# Reading the interface between a minibinder and a Trm112 family protein

The target is a small Trm112 family protein from Candidatus Nitrosotenuis sp., and the binder is a helical miniprotein of 94 residues.

Target sequence: MNKKMMDMLVCPIDKHFPLELIEIKSKQDIVMEGALFCVKCARFYPIIEEIPIMLPDELRDKKQDMDFLKNNKNTLPQKIIKDAKPWHL

Starting binder: GNKEIKELKEIAESLIKKVAKKVGDKERADKLKNRIIEIFNIVEERGDDDLIPLLIAIIQLLFAIEFAEDDEKKVEKAIKYLEKLVDYIEKKLQ

Folding the sequences together gives this model.
Amino acid sequence: MNKKMMDMLVCPIDKHFPLELIEIKSKQDIVMEGALFCVKCARFYPIIEEIPIMLPDELRDKKQDMDFLKNNKNTLPQKIIKDAKPWHL
Amino acid sequence: GNKEIKELKEIAESLIKKVAKKVGDKERADKLKNRIIEIFNIVEERGDDDLIPLLIAIIQLLFAIEFAEDDEKKVEKAIKYLEKLVDYIEKKLQ
């Protein structure tokens, strides 16, 4: 994900801006792995292989999202790991 | 309302033109474009504000594809997410 997108991205559920960016793995302006977080509804949106997966709850892949959280539990903030929507650890 | 949906449609139409150049397969690009335009037309005609978040999700995936480097694998993954979203919305509109 190019970080320039942070100036335009809103939560697809409630249109909240700005989203919070958590970088797990980046090269310069490109986030390769990370998370977007909406402080209004507490949803997270994983960034996997540079793609922000900004989908509504019904289209989220629970197995992929749970694996993402497990693999990054020591890097992601506790508000995402323990409390985020649509699911958390 | 209809004003917000119409503004989103104009944004989507502009982005689709740019994204079509990256899809690589002309038939797939044309089909996806027509499906997206039809979704926006149906939602605009119905004035269904409850579907606005899904329209925003389309637009944000189009942005992700436009901003992606010319990396065939990244573009293909983002197109697959977009196609999945389009499939879902079409079923919801039936």

The site consists largely of loops. A hydrophobic stretch from the target's Ile51 to Pro56 adjoins Met5, Met8, Leu9, Val10 and Leu59, with charged Lys15, Glu49, Glu50 and Glu58 nearby. The binder addresses it mainly with its third and fourth helices, and all changes below are to the binder. Every structure here is a prediction, and every outcome is inferred from those structures without any measurement.

## 1. Glu4→Val and Lys74→Gln

Both original residues form salt bridges, Glu4 from the first helix to the target's Lys15, and Lys74 from the fourth to the target's Glu50. With the two replaced, predicted affinity falls. Val4 makes no steady contact, while Gln74 lies against the target's Glu49 and Glu50. Losing the charge pairs probably matters, though their shares cannot be separated.

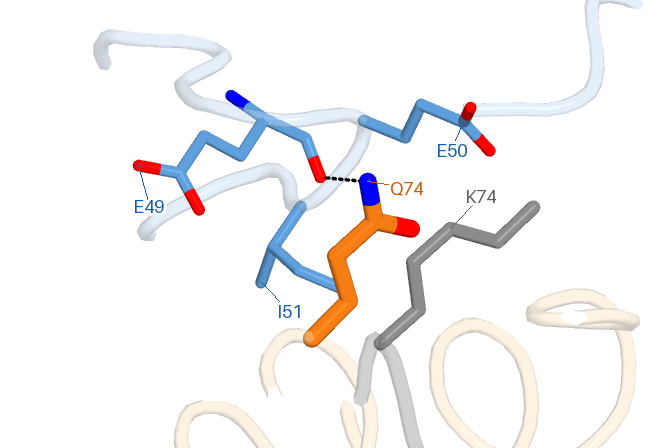
Lys74→Gln beside the target's Glu49, Glu50 and Ile51, with the old side chain gray, the new one orange and target residues blue. Dashes in these pictures mark polar contacts in a single prediction; the text follows the consensus of the predictions, so the two can differ.

## 2. Lys84→Arg

Lys84, in the fourth helix, hydrogen-bonds to the backbone of the target's Leu59. The change is predicted to be tolerated, with no clear gain. Arginine makes the same bond, so either long, basic donor seems to serve. The starting binder remains the best design so far.

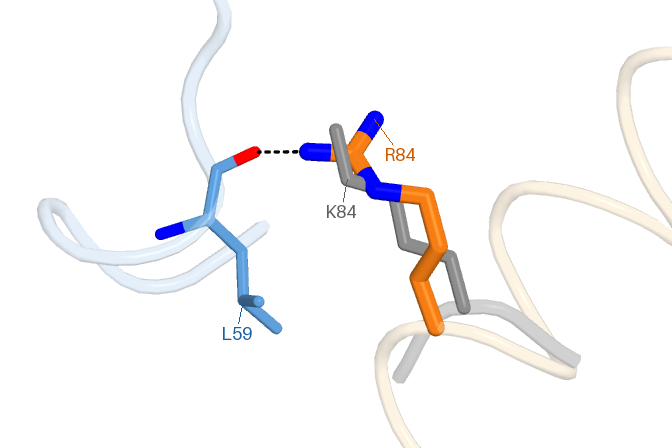
Lys84→Arg next to the target's Leu59.

## 3. Ile56→Gln, Ala64→Trp, Lys74→Asp and Tyr88→Trp

In the third helix, Ile56 rests against the target's Lys15 and Ala64 against its Pro52. Lys74 pairs with the target's Glu50, and Tyr88 lies on its Glu58 and Leu59. The modelled interface deteriorates sharply.

Gln56 moves to the target's Val10, and Trp88 keeps the same partners. Trp64 reaches the target's Met5, Ile51, Pro52 and Glu50 backbone, but the binder's Ala78 loses the target's Ile51. Asp74 now sits close to a like charge, Glu50. Repulsion there and crowding at position 64 are both plausible causes.

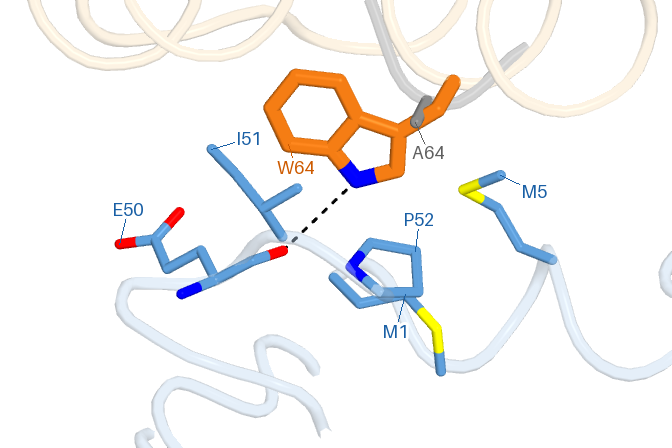
Ala64→Trp among the target's Met5, Glu50, Ile51 and Pro52.

## 4. Tyr81→Phe

Tyr81, midway along the fourth helix, covers the target's Ile51 and Ile53. This candidate underperforms in silico. Although only a hydroxyl is removed, Phe81 holds no steady contact with the target. The ring may settle differently, but the contacts do not reveal why.

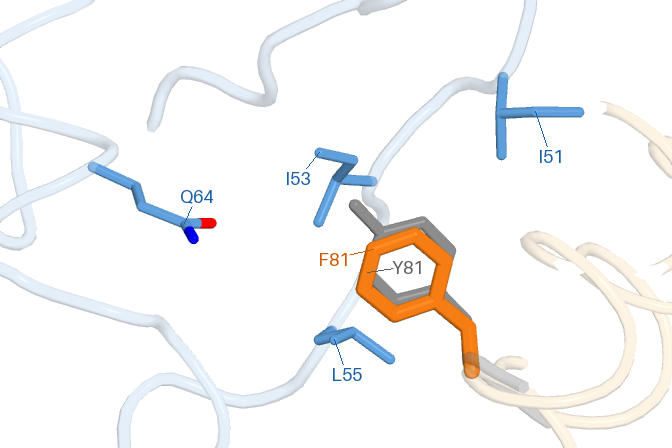
Tyr81→Phe with the target's Ile51, Ile53, Leu55 and Gln64.

## 5. Leu85→Tyr

One helical turn further on, Leu85 touches the target's Leu59. Predicted affinity drops. Tyr85 meets the target's Leu55 instead, and the third helix picks up contacts with the target's Pro12, Pro56 and Leu59. These additions bring no benefit, perhaps because leucine's shape fits this hydrophobic spot better.

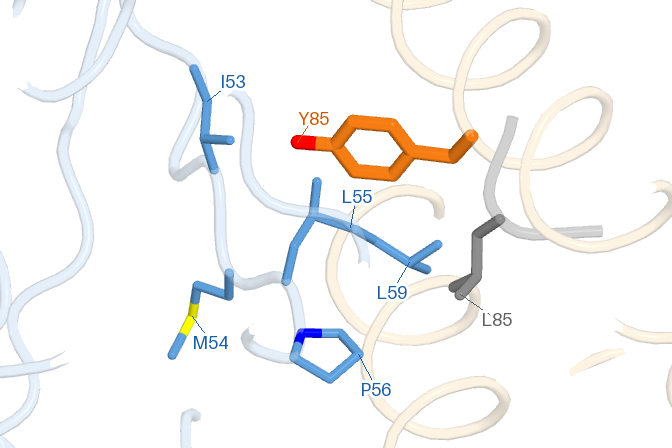
Leu85→Tyr near the target's Leu55, Pro56 and Leu59.

## 6. Pro53→Ser, Phe67→Tyr, Lys84→Arg and Leu85→Glu

The binder's Pro53 grazes the target's Pro12 and Ile13, and Phe67 lies on its Asn2, Met5 and Met8. Lys84 and Leu85 both engage the target's Leu59. Together the changes are predicted to be severely damaging.

Ser53 only brushes the target's Pro12, Tyr67 keeps the methionines but loses Asn2, and Arg84 has no steady partner. Glu85 puts a carboxylate against the target's Leu55. That is a likely cost, though it is not tested alone.

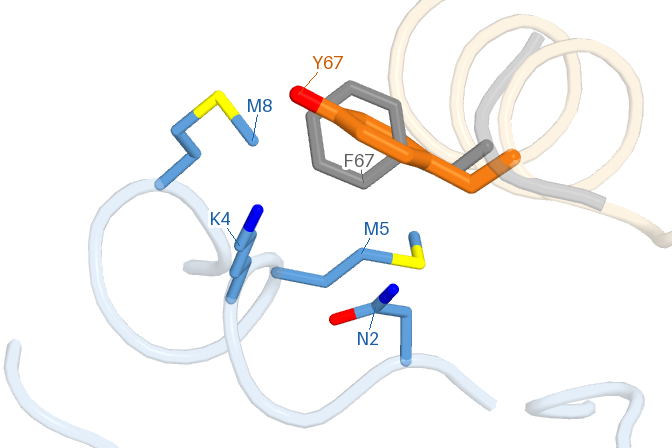
Phe67→Tyr beside the target's Asn2, Lys4, Met5 and Met8.

## 7. Tyr81→Leu

This candidate puts an aliphatic side chain where tyrosine covers the target's Ile51 and Ile53. Predicted affinity is about level, and the change is not kept. Leu81 only lightly touches those isoleucines and the target's Leu55. An aromatic ring therefore seems dispensable, although the contacts do not explain why leucine fares better than phenylalanine.

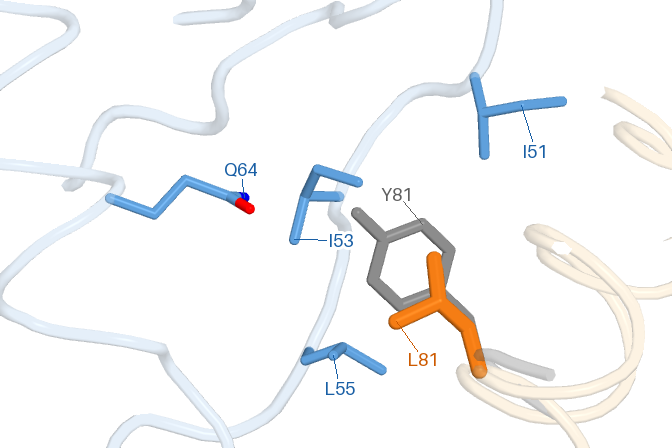
Tyr81→Leu with the target's Ile51, Ile53, Leu55 and Gln64.

## 8. Glu4→Asn, Ala64→Arg, Lys84→Tyr and Leu85→Tyr

Glu4 pairs with the target's Lys15, Ala64 sits on its Pro52, and Lys84 and Leu85 meet its Leu59. The candidate underperforms badly in silico. The binder cannot be placed reliably, so no new contacts can be read. Tyr85 is already unfavorable alone, and arginine may be too large for alanine's place.

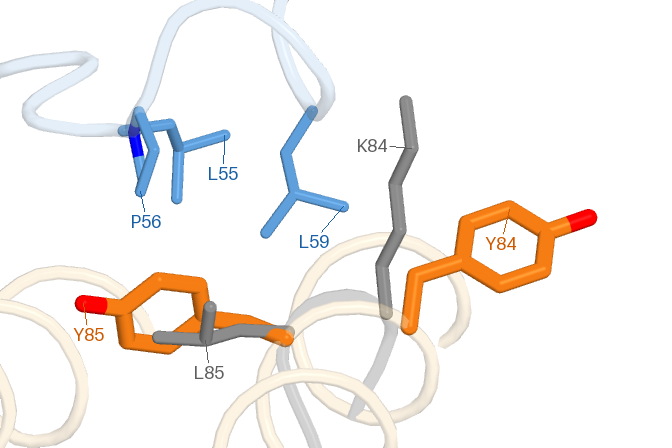
Leu85→Tyr and Lys84→Tyr near the target's Leu55, Pro56 and Leu59.

## 9. Ala64→Lys and Tyr81→Phe

These positions meet the same target loop, Ala64 at Pro52 and Tyr81 at the isoleucines on either side. Predicted affinity falls steeply, and the binding geometry is again uncertain. Phe81 alone is less damaging, which suggests that Lys64 adds to the harm, perhaps by forcing a long, charged chain into a tight space.

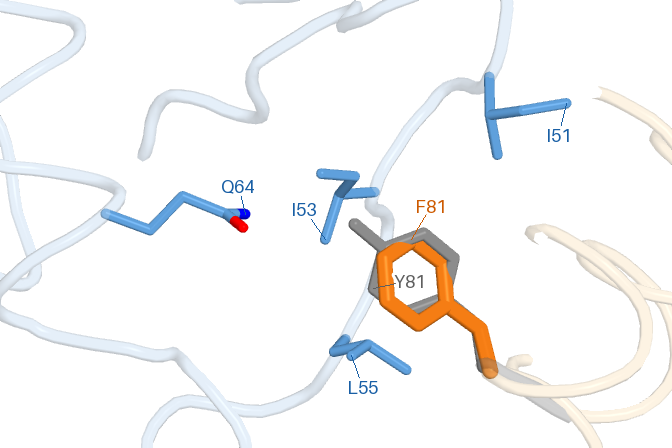
Tyr81→Phe, with the variant overlaid on the earlier pose, beside the target's Ile51, Ile53, Leu55 and Gln64.

## 10. Leu54→Phe and Glu69→Arg

The binder's Leu54, early in the third helix, touches the target's Pro56. Glu69, in the loop after that helix, has no steady partner. The modelled interface improves, and this becomes the best design so far.

Phe54 stays on the target's Pro56, while Arg69 lies against its Ile30 and forms a salt bridge with its Glu50. The binder's Ile56 also gains the target's Pro12. Aromatic rings pack well on proline, and a positive charge suits this acidic edge, so either change could be responsible.

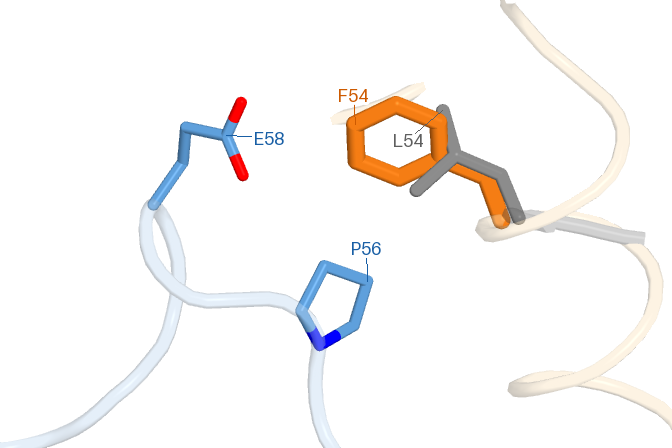
Leu54→Phe beside the target's Pro56 and Glu58.

## 11. Ala57→Val, Phe67→Arg, Lys73→Gln and Ala78→Gly

Ala57 touches the target's Pro56, Phe67 its Asn2, Met5 and Met8, and Ala78 its Ile51. Lys73 has no steady contact. Against the design carrying Phe54 and Arg69, this set is predicted to be strongly damaging.

The binder shifts on the target. Arg67 leaves the methionines for the target's Ile30 and Glu50, Val57 moves to its Met54, and Gly78 scarcely reaches its Ile51. Gln73 remains unengaged, and the binder's Asp50 replaces Glu4 as the partner of the target's Lys15. Removing the ring from the methionine patch may release an anchor.

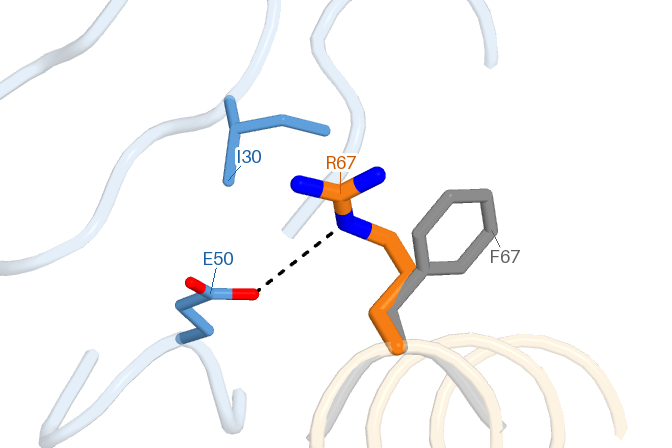
Phe67→Arg, with the old binder overlaid on the new pose, near the target's Ile30 and Glu50.

## 12. Leu61→Phe

Leu61, in the middle of the third helix, only just reaches the target's Pro52 and Leu55. Predicted affinity rises, and the change is carried forward. Phe61 sits firmly against the target's Ile53 and Leu55. As the only change, it earns the credit, most likely by filling hydrophobic space that leucine leaves open.

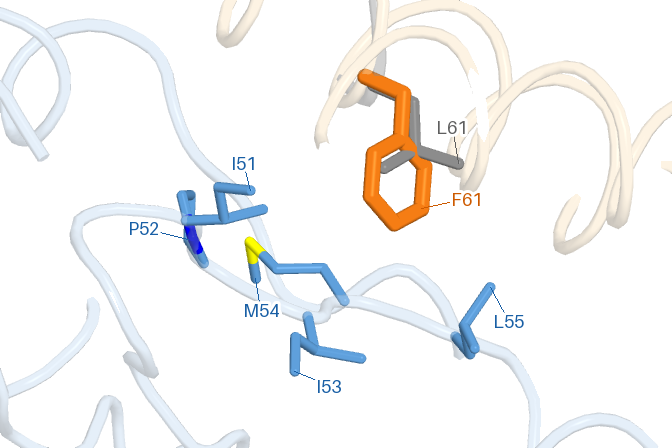
Leu61→Phe against the target's loop from Ile51 to Leu55.

## 13. Glu4→Gln, Phe54→Met, Ile56→Thr and Phe63→Arg

Glu4 pairs with the target's Lys15, and Phe54 covers its Pro56 and Leu59. Ile56 touches the target's Pro12 and Lys15, and Phe63 its Met8. The modelled interface deteriorates greatly.

Gln4 loses the salt bridge, Met54 keeps only the target's Pro56, and Thr56 moves to its Val10. Arg63 brings a charge against the target's Met8, which the binder's Phe67 no longer touches. The damage may be spread across several of these sites.

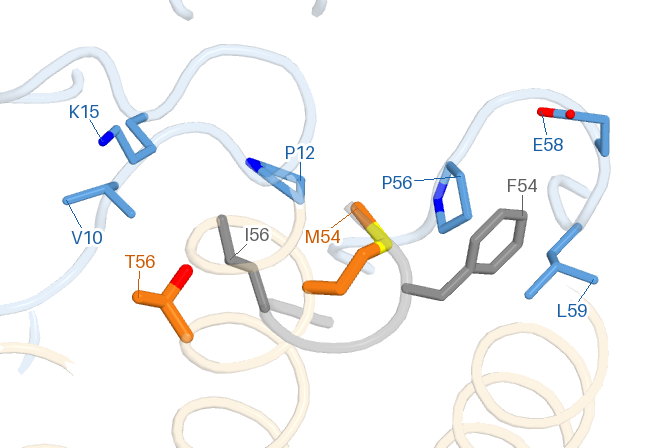
Phe54→Met and Ile56→Thr with the target's Val10, Pro12, Lys15, Pro56 and Leu59.

## 14. Gln60→Met

Gln60, in the third helix, lies against the target's Leu9 and Val10 and hydrogen-bonds to the Val10 backbone. The candidate underperforms the best design so far in silico. Methionine keeps the packing and adds the target's Met54, but cannot donate the hydrogen bond. The extra hydrophobic contact apparently does not repay that loss here.

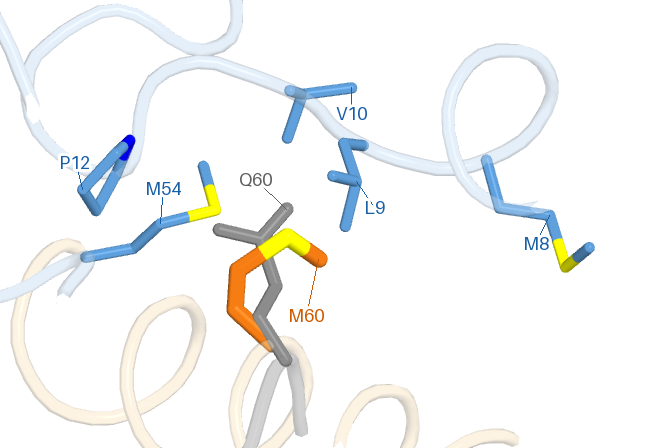
Gln60→Met among the target's Leu9, Val10 and Met54.

## 15. Ile36→Thr, Ile37→Glu, Asp50→Lys and Tyr81→Lys

Ile36 and Ile37, in the second helix, and Asp50, in the third, make no steady target contact. Tyr81 covers the target's Ile51 and Ile53. Predicted affinity declines.

The first three positions stay unengaged. Lys81 still reaches both isoleucines, but the binder's Phe61 loses the target's Ile53, and a new salt bridge from Lys92 to the target's Glu58 does not compensate. A charge on the hydrophobic patch may be costly, as may polar replacements in the binder's second helix.

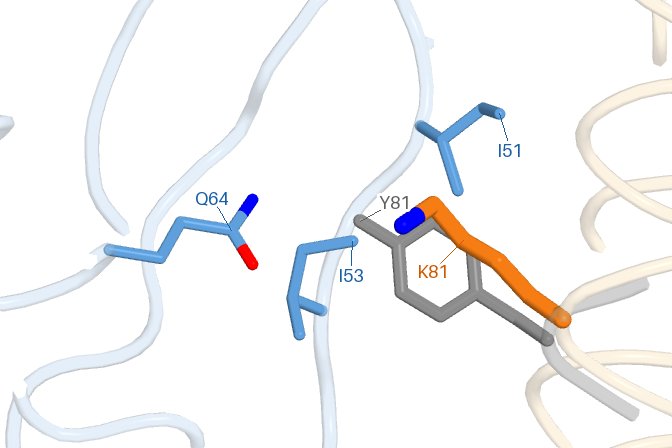
Tyr81→Lys beside the target's Ile51, Ile53 and Gln64.

## 16. Ala57→Ser, Phe63→Leu, Lys74→Leu and Ile79→Leu

Ala57 touches the target's Pro56 and Phe63 its Met8. Lys74 now rests on the target's Glu50 without a salt bridge, and Ile79 has no steady partner. The combination is predicted to be advantageous and becomes the best design so far.

Ser57 keeps its proline contact and adds a hydrogen bond to the backbone of the target's Met54. Leu63 stays on the target's Met8, Leu74 reaches its Glu50 and Ile51, and Leu79 remains unengaged. With Arg69 available to pair with Glu50, position 74 may be free to pack instead, though no single change is isolated.

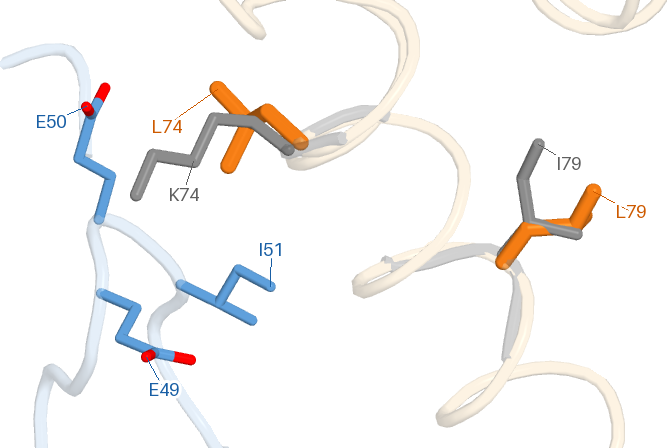
Lys74→Leu and Ile79→Leu with the target's Glu49, Glu50 and Ile51.

## 17. Gln60→Met and Ala68→Leu

Gln60 still hydrogen-bonds to the target's Val10 backbone and touches its Leu9, while Ala68, in the loop, has no steady contact. Predicted affinity is essentially unchanged, and neither change is kept.

Met60 again trades the hydrogen bond for the target's Met54, which the binder's Phe61 now also touches. Leu68 grazes the target's Glu50, and Arg69 loses the target's Ile30. Extra packing may offset the missing bond this time, but the contacts do not settle it.

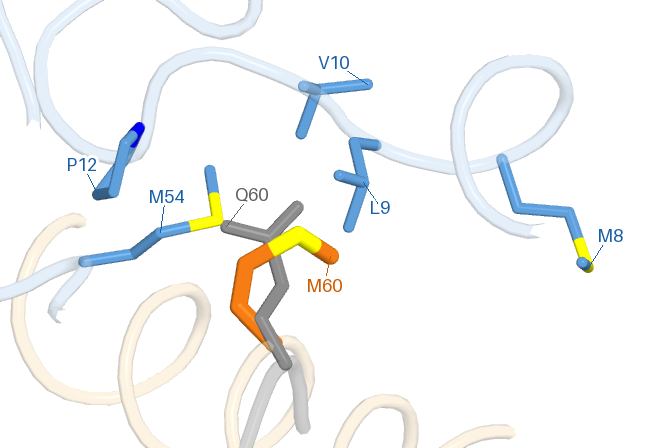
Gln60→Met with the target's Met8, Leu9, Val10, Pro12 and Met54.

## What this target wants from a binder

Candidate 16 is the best overall, combining Leu54→Phe, Ala57→Ser, Leu61→Phe, Phe63→Leu, Glu69→Arg, Lys74→Leu and Ile79→Leu. It far outperforms the starting binder in silico, and its interface is predicted with confidence.

Final binder: GNKEIKELKEIAESLIKKVAKKVGDKERADKLKNRIIEIFNIVEERGDDDLIPFLISIIQFLLAIEFARDDEKLVEKALKYLEKLVDYIEKKLQ

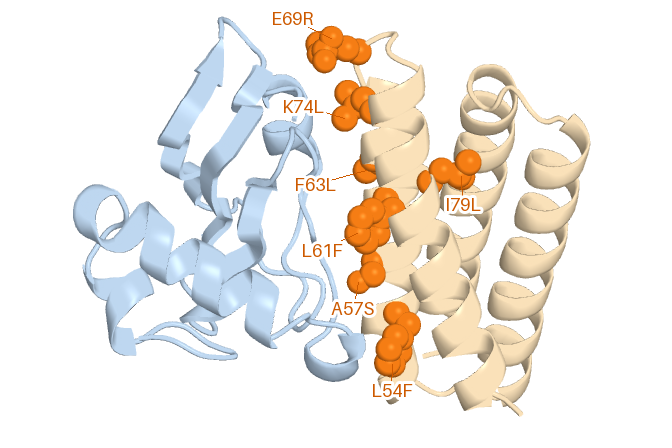
The final complex, with the target pale blue, the binder pale orange and side chains that differ from the start as orange spheres.

The predictions favor close hydrophobic cover of the target's Ile51 to Pro56 stretch and Leu59. Phe61 has the clearest support, accompanied by Phe54, Leu74, Leu85 and tyrosine or leucine at 81. Nonpolar residues at binder positions 63 and 67 suit the target's Met5 and Met8, and Ile56 covers its Pro12 and Lys15.

The favored polar groups have specific partners. Ser57 and Gln60 bond to the target's backbone, although methionine at 60 is tolerated in one setting. At the edges, Glu4 pairs with the target's Lys15, Arg69 with its Glu50 and Lys77 with its Glu49.

The predictions argue against Phe81 and Tyr85, each unfavorable alone. Less certainly, since the evidence comes from combined changes, they favor keeping position 64 small, keeping acids away from the target's Glu50, and avoiding charges at positions 63, 67, 81 and 85, which face hydrophobic surface.